The target was a response regulatory domain-containing protein.

Target sequence: MDILIVTSRPEHWAPVLPVMEGRGASVRQAGSLEQGMELVRQQAPALAVLDLGLEPEELRKAVIDILMVNAMIHTAAVSPMTAAEFHDKMEGLGMLMSLPVDFSVQDVEKMMTALEGLAG

Starting minibinder sequence: MSELEELKELAKKSKSSFAKYVYFRIKNYEKIVEEKGEPDEEQARKFVEKMASILRAALKEENQ

Co-folded model of the target and the binder:
Amino acid sequence: MDILIVTSRPEHWAPVLPVMEGRGASVRQAGSLEQGMELVRQQAPALAVLDLGLEPEELRKAVIDILMVNAMIHTAAVSPMTAAEFHDKMEGLGMLMSLPVDFSVQDVEKMMTALEGLAG
Amino acid sequence: MSELEELKELAKKSKSSFAKYVYFRIKNYEKIVEEKGEPDEEQARKFVEKMASILRAALKEENQ
């Protein structure tokens, strides 16, 4: 299962990478939207996680750009919004979920469980 | 009725979070297709098959 993490703070993901890989993920990372889009075009991931501190309008544009490359890609974002606020504000983009800014291993495990449920 | 329309109608009848996810994925896909066109025929078919697979799994769990 190919997961792309687009993050400006890779050190925050380092502790959870073994957990994701232990659950069968192949994780790629990008440090910017430009690099992330390049990786998406090279090989579409199953999930793209956006952790760049984007304002909602910027996040919306990024999600649309990803889906224009491959509509089967699932998307998630790290967001300071609560889950309810995130779903209300990002309505219509079909994002899988959000993660809190200070996400835990448990938050990442929930994301992996959701993604695994989508595989059927 | 198209396959995507059938899937949307079926998804609306479920309270499963995955069924709601499928509904919004299809609506977003249709909006992108309307504004910017489909990526290609094979990708469009795979999208439909993927949405159907997710929805089928979601409905199976709901009935258990």

Nothing described here was measured; every structure and every effect on binding was a computed prediction.

## Candidate 1: methionine at 50

The first mutation put methionine in place of Lys50, a residue in the binder's third helix that only grazed the target's His74, Leu118 and Ala119. With methionine installed, the design was predicted to be a superior binder, and it replaced the starting design as the incumbent. Met50 rested against the target's Met72 and His74. An uncharged, flexible side chain probably settled on this surface more readily than lysine, whose charged tip is costly to withdraw from water.

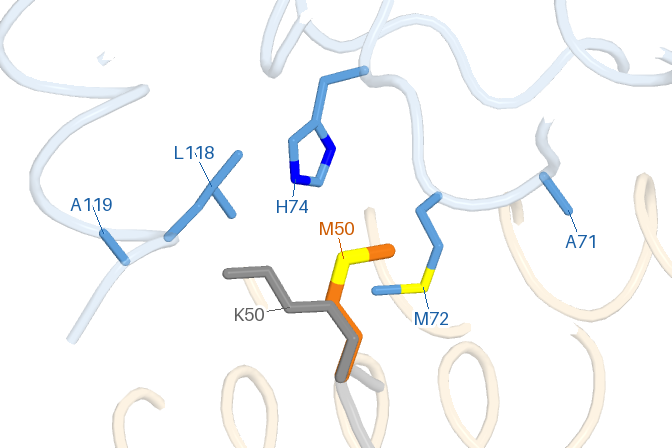
Methionine (orange) in place of binder Lys50 (gray), with target residues in blue, including Met72, His74 and Leu118. Dashes in these pictures mark polar contacts in a single prediction; some don't hold up in repeat predictions, and the text doesn't count them.

## Candidate 2: glutamine at 28

Glutamine took the place of Asn28, a second-helix residue that lay against the target's Leu93 and hydrogen-bonded to its backbone. When this mutation was applied, predicted binding stayed roughly flat, and the incumbent was kept. Gln28 preserved both interactions and also reached the target's Leu67. The site apparently had room for a longer amide but offered little reward for it.

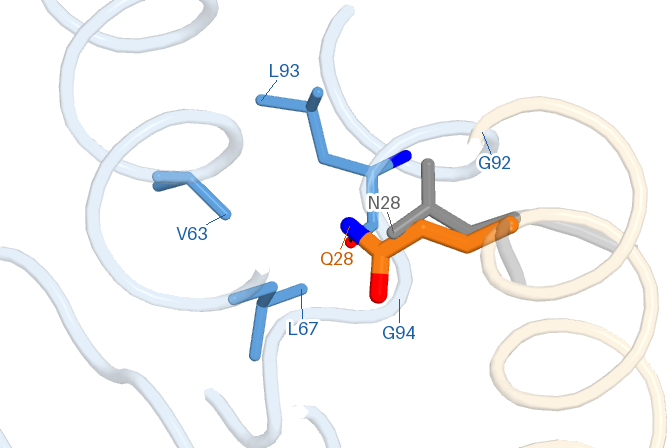
Glutamine in place of binder Asn28, with target Leu67, Gly92 and Leu93.

## Candidate 3: alanine at 28

Alanine in place of Asn28 removed the amide that bonded to the backbone of the target's Leu93. The mutation seemed about neutral for predicted binding and was not adopted. Ala28 still touched Leu93, without the hydrogen bond. That bond probably contributed little on balance, as often happens when water can satisfy the same groups.

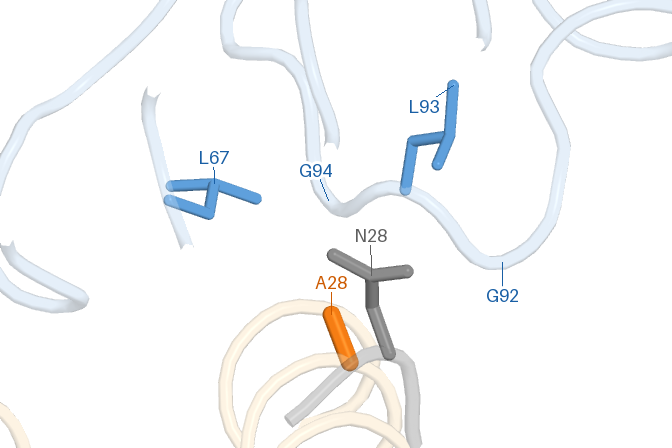
Alanine in place of binder Asn28, with target Leu67, Leu93 and Gly94.

## Candidate 4: lysine at 25

This candidate carried lysine in place of Arg25, in the second helix. The arginine hydrogen-bonded to the target's His74 and to the backbone of Ala71, and lay against Gly94. Computed binding strength for the lysine variant was far lower than for the incumbent, which stood. No reliable bound arrangement emerged. Since the positive charge was conserved, the loss suggested a need for arginine's reach and its flat guanidinium group, which donates hydrogen bonds in several directions.

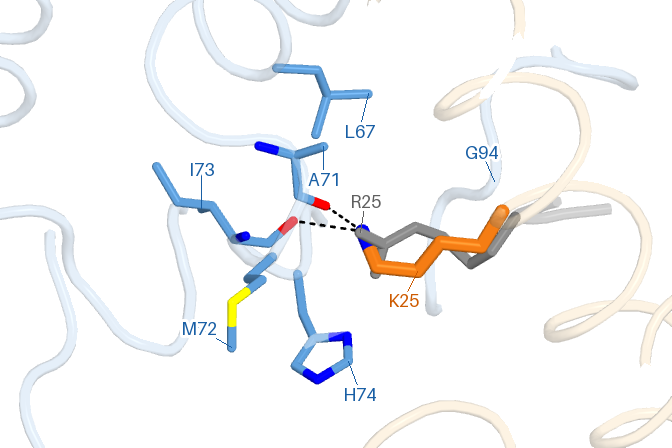
Lysine in place of binder Arg25, with target Ala71, His74 and Gly94.

## Candidate 5: leucine at 32

Leucine was tried in place of Ile32, which met the target's Leu67 and Met68 from the second helix. With leucine installed, the design was predicted to be a roughly equivalent binder, so isoleucine stayed. Leu32 kept those neighbours and added the target's Ile64. This hydrophobic patch appeared indifferent to where a side chain of this size branched.

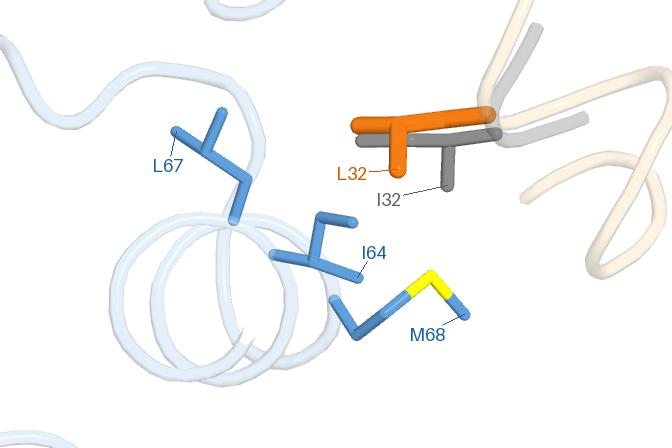
Leucine in place of binder Ile32, with target Ile64, Leu67 and Met68.

## Candidate 6: histidine at 21

Histidine went in place of Tyr21, a second-helix residue that hydrogen-bonded to the target's His74 and nestled among His74, Gly94, Met95, Leu96 and Leu118. With this mutation applied, predicted binding went down steeply, and tyrosine was retained. The variant could not be placed on the target with any certainty. The smaller, more polar ring presumably could not both cover the largely nonpolar site and reach as far as the tyrosine hydroxyl.

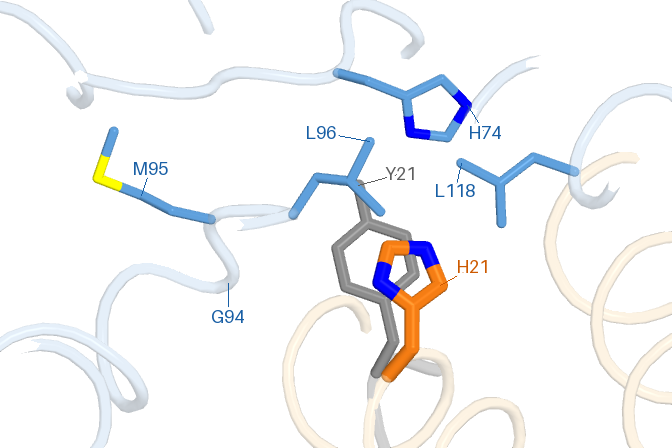
Histidine in place of binder Tyr21, overlaid on the incumbent's pose, with target His74, Met95, Leu96 and Leu118.

## Candidate 7: isoleucine at 25

Isoleucine in place of Arg25 set a hydrocarbon where the arginine had engaged the target's Ala71, His74 and Gly94. The mutation seemed to hurt predicted binding severely and was discarded. Modelling gave no trustworthy complex. An isoleucine side chain donates no hydrogen bonds, so it would probably have left arginine's polar partners unsatisfied.

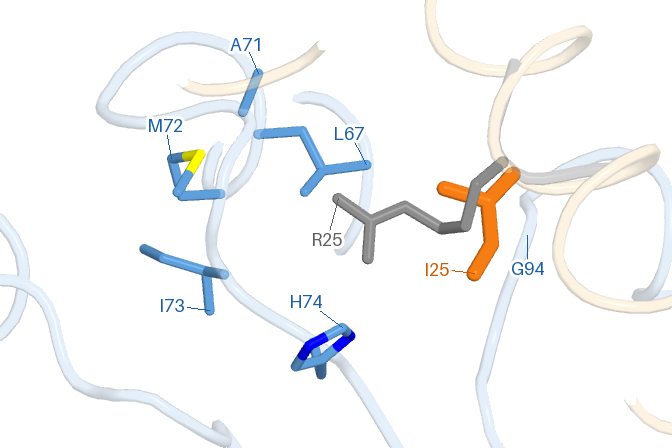
Isoleucine in place of binder Arg25, overlaid on the incumbent's pose, with target Ala71, His74 and Gly94.

## Candidate 8: methionine at 54

In the third helix, methionine took the place of Ile54, which leaned on the target's Leu118. Predicted binding strength for this variant fell far below that of the incumbent, and Ile54 remained. There was no dependable bound structure, and isoleucine's modest contact did not explain so large a loss. Its stiff, branched shape may also have braced the binder's own helices.

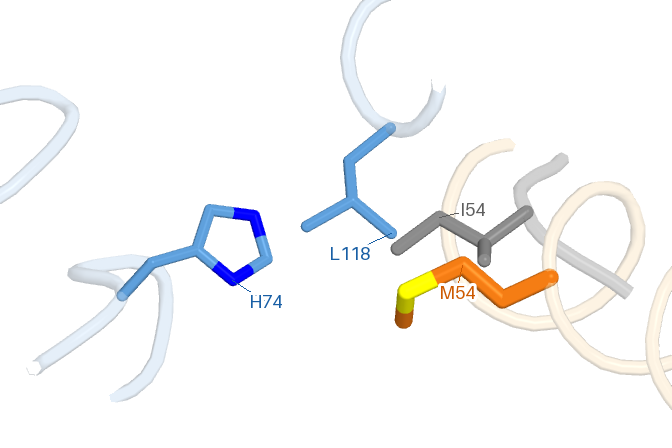
Methionine in place of binder Ile54, with target His74 and Leu118.

## Candidate 9: threonine at 21

Threonine in place of Tyr21 kept a hydroxyl but removed the ring that lay among the target's His74, Gly94, Met95, Leu96 and Leu118. With threonine installed, the design was predicted to be a greatly inferior binder and was set aside. Its position on the target was left unresolved. Taken with the histidine result, this suggested that neither a small polar ring nor a hydroxyl on a short stem could stand in for tyrosine.

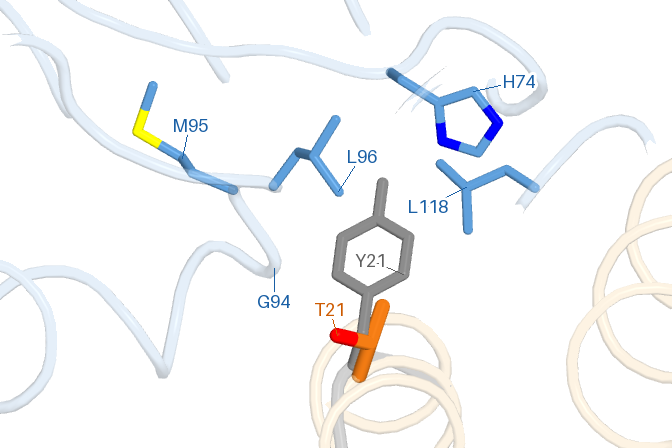
Threonine in place of binder Tyr21, overlaid on the incumbent's pose, with target His74, Met95, Leu96 and Leu118.

## Candidate 10: histidine at 36

Near the end of the second helix, histidine was put in place of Lys36, which touched the target's Met68. When the mutation was applied, predicted binding went up, and this candidate, which also carried Met50, became the incumbent. His36 still contacted Met68, while the binder's Gln43 gained a hydrogen bond to the backbone of the target's Val69. The benefit may have come from a better fit of ring against methionine, from the indirect bond, or from both.

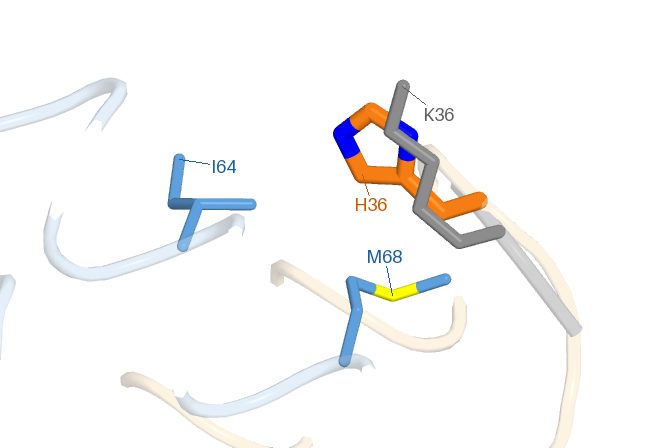
Histidine in place of binder Lys36, with target Ile64 and Met68.

## Candidate 11: alanine at 43

Alanine went in place of Gln43, a third-helix residue that touched the target's Asn70 and hydrogen-bonded to the backbone at Val69 and Ala71. The mutation seemed to hurt predicted binding, so glutamine was kept. Ala43 made no lasting contact with the target. Unlike the amide at position 28, this one appeared to matter, probably by fastening the helix to the edge of a target loop.

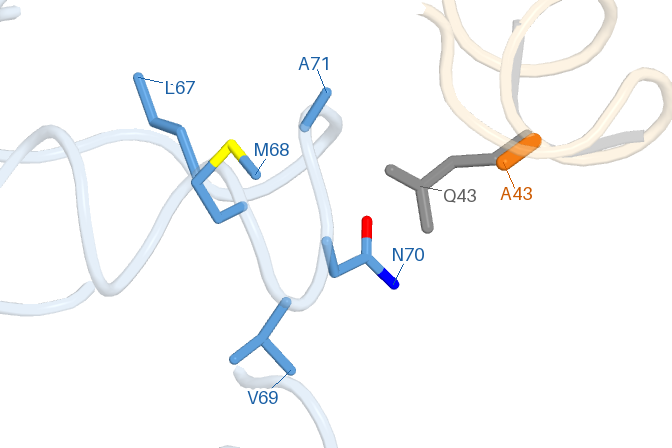
Alanine in place of binder Gln43, with target Val69, Asn70 and Ala71.

## Candidate 12: proline at 40

Proline took the place of Asp40, which sat in the loop between the second and third helices without consistently touching the target. Computed binding strength for the proline variant seemed level with that of the incumbent, which was retained. Pro40 likewise stayed off the interface. Proline can stiffen a loop, but any such effect brought no evident advantage.

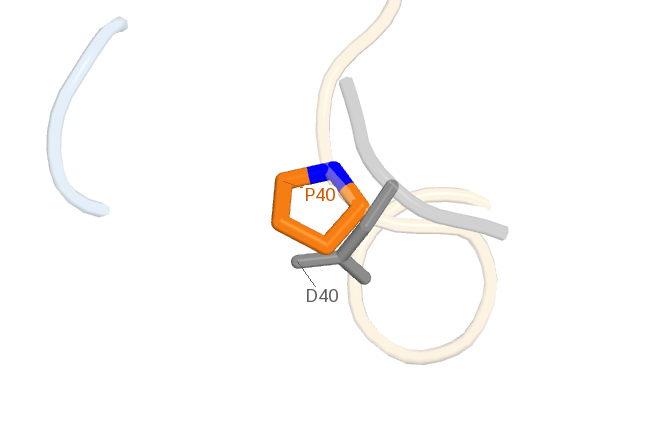
Proline in place of binder Asp40, with no target residue near enough to be shown.

## Candidate 13: glutamate at 46

Glutamate in place of Lys46 reversed the charge of a third-helix residue resting on the target's Met72. With glutamate installed, the design was predicted to be an essentially equivalent binder, and lysine stayed. Glu46 rested on Met72 as well. The contact probably relied on the methylene groups common to both side chains, with charge counting for little.

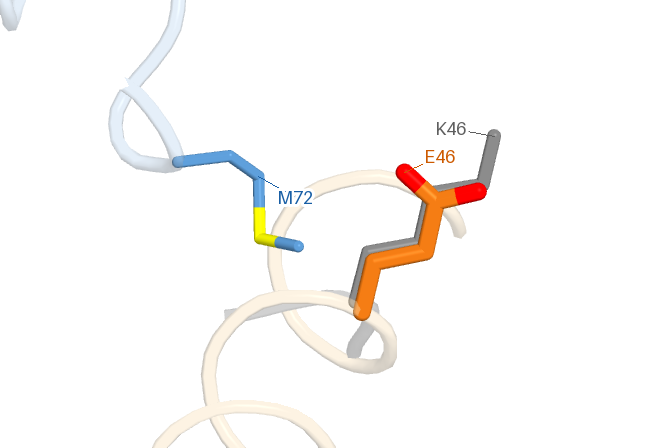
Glutamate in place of binder Lys46, with target Met72.

## Candidate 14: asparagine at 18

Early in the second helix, asparagine was put in place of Phe18, whose ring lay against the target's Gly117 and Leu118. With this mutation applied, predicted binding went up greatly, and Asn18 joined Met50 and His36 in a new incumbent. The ring's packing gave way to a hydrogen bond with the backbone of Gly117. That glycine lay near the end of a target helix, where carbonyl groups often lack partners, so a small hydrogen-bond donor may have suited the site better than a bulky ring.

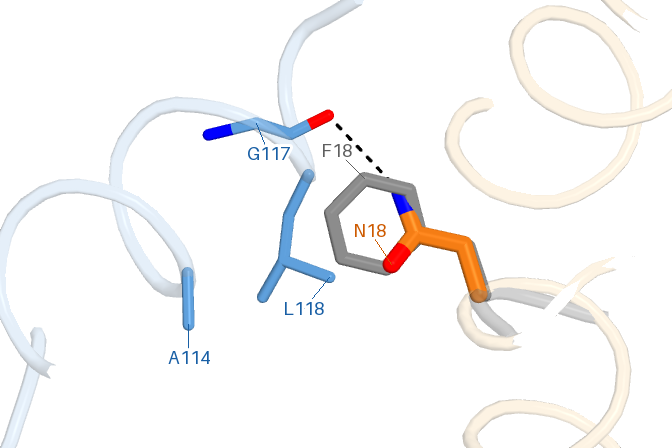
Asparagine in place of binder Phe18, with target Ala114, Gly117 and Leu118.

## Candidate 15: lysine at 34

Lysine was tried in place of Glu34, a second-helix residue with no regular partner on the target. The mutation seemed neutral for predicted binding and was not carried forward. Lys34 found no partner either, and the position was probably too far from the target for its charge to matter.

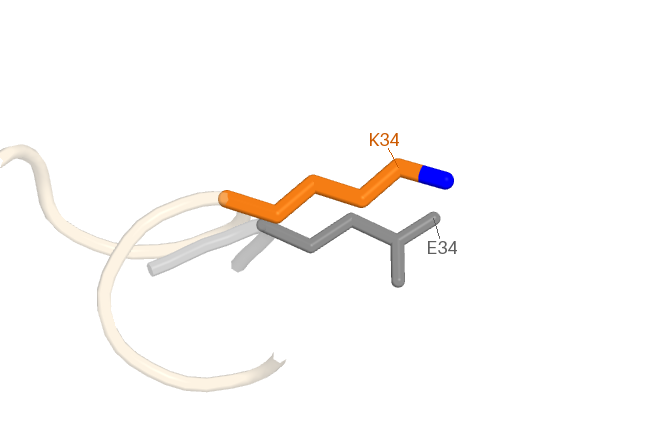
Lysine in place of binder Glu34, with no target residue near enough to be shown.

## Candidate 16: valine at 25

Valine went in place of Arg25, which in this incumbent hydrogen-bonded to the target's His74 and to the backbone of Ala71 and Ile73, while touching Gly94. Predicted binding strength for the valine variant was far lower than for the incumbent, so arginine remained. No credible binding geometry was found. Like isoleucine, valine presumably failed for lack of length and hydrogen-bond donors.

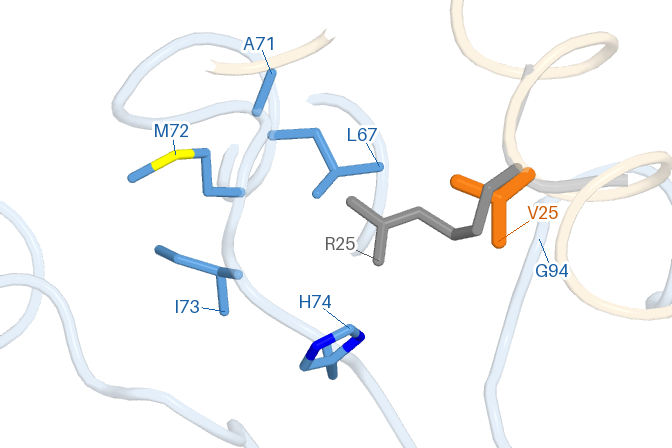
Valine in place of binder Arg25, overlaid on the incumbent's pose, with target Ala71, Ile73 and His74.

## Candidate 17: lysine at 25 in a different background

Lysine in place of Arg25, the partner of the target's Ala71, Ile73, His74 and Gly94, was now tried with Asn18 and His36 present. With lysine installed, the design was predicted to be an inferior binder, and the incumbent stood.

This time a bound structure was obtained. Lys25 kept the backbone bonds to Ala71 and Ile73 and touched the target's Met72, but lost the His74 bond and the Gly94 contact. Elsewhere, the binder's Tyr21 and Phe47 gained contacts with Gly94 and Met72, respectively, while its Gln43 lost the bond to Ala71 and its Met50 left His74. Lysine thus appeared to supply only part of arginine's network, with the improved surroundings perhaps cushioning the loss.

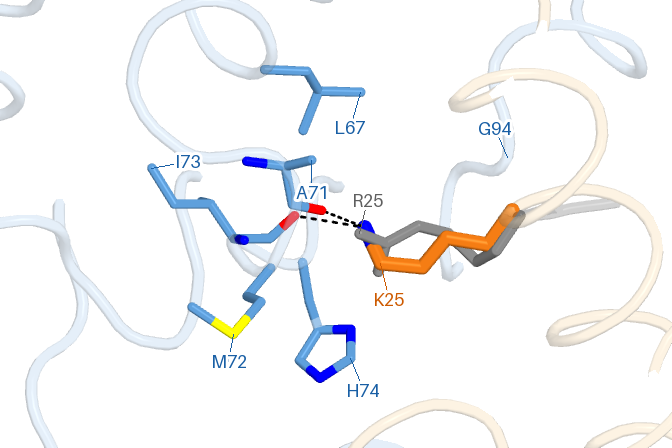
Lysine in place of binder Arg25, with target Ala71, Met72, Ile73 and His74.

## Candidate 18: alanine at 24

Alanine took the place of Phe24, a second-helix residue lying against the target's Glu91. When the mutation was applied, predicted binding stayed about flat, and phenylalanine was kept. Ala24 merely brushed the target's Gly94. The ring had probably earned little from packing beside a charged residue.

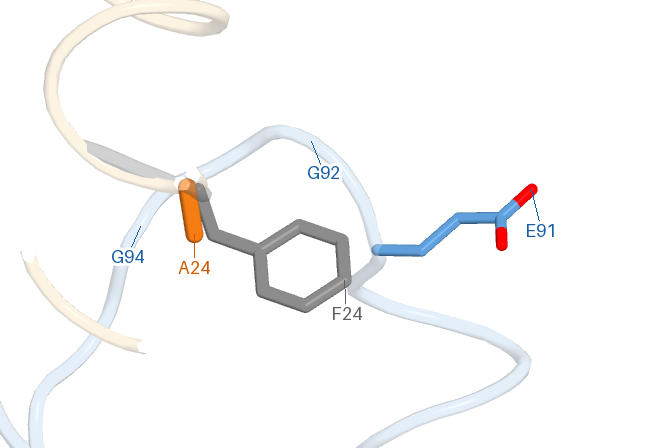
Alanine in place of binder Phe24, with target Glu91, Gly92 and Gly94.

## What the predictions favored

The best design was candidate 14, with asparagine in place of Phe18, histidine in place of Lys36 and methionine in place of Lys50. It was predicted to bind far better than the starting design, through a confidently modelled interface.

Final sequence: MSELEELKELAKKSKSSNAKYVYFRIKNYEKIVEEHGEPDEEQARKFVEMMASILRAALKEENQ

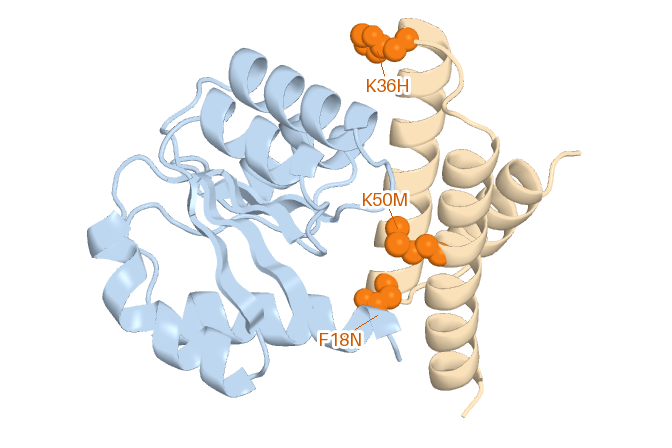
The whole final complex, with the target pale blue, the binder pale orange, and the Asn18, His36 and Met50 side chains as orange spheres.

The predictions favored a binder anchored around the target's His74. Tyrosine at binder position 21 supplied a large ring and a hydrogen bond, and arginine at 25 linked His74 to the neighbouring loop backbone. Nonpolar side chains suited the adjacent surface, with methionine at 50 against the target's Met72 and His74, and isoleucine at 54 against Leu118. Toward the edges, amides at 18 and 43 that bonded to the target's backbone were preferred, as was histidine over lysine at 36. Either isoleucine or leucine served at 32.

Binder positions 24, 28, 34, 40 and 46 tolerated the mutations tried without clear gain. The predictions argued against smaller polar residues at 21, lysine or branched hydrocarbons at 25, methionine at 54, trimming away the amide at 43, and keeping a bulky phenyl ring at 18.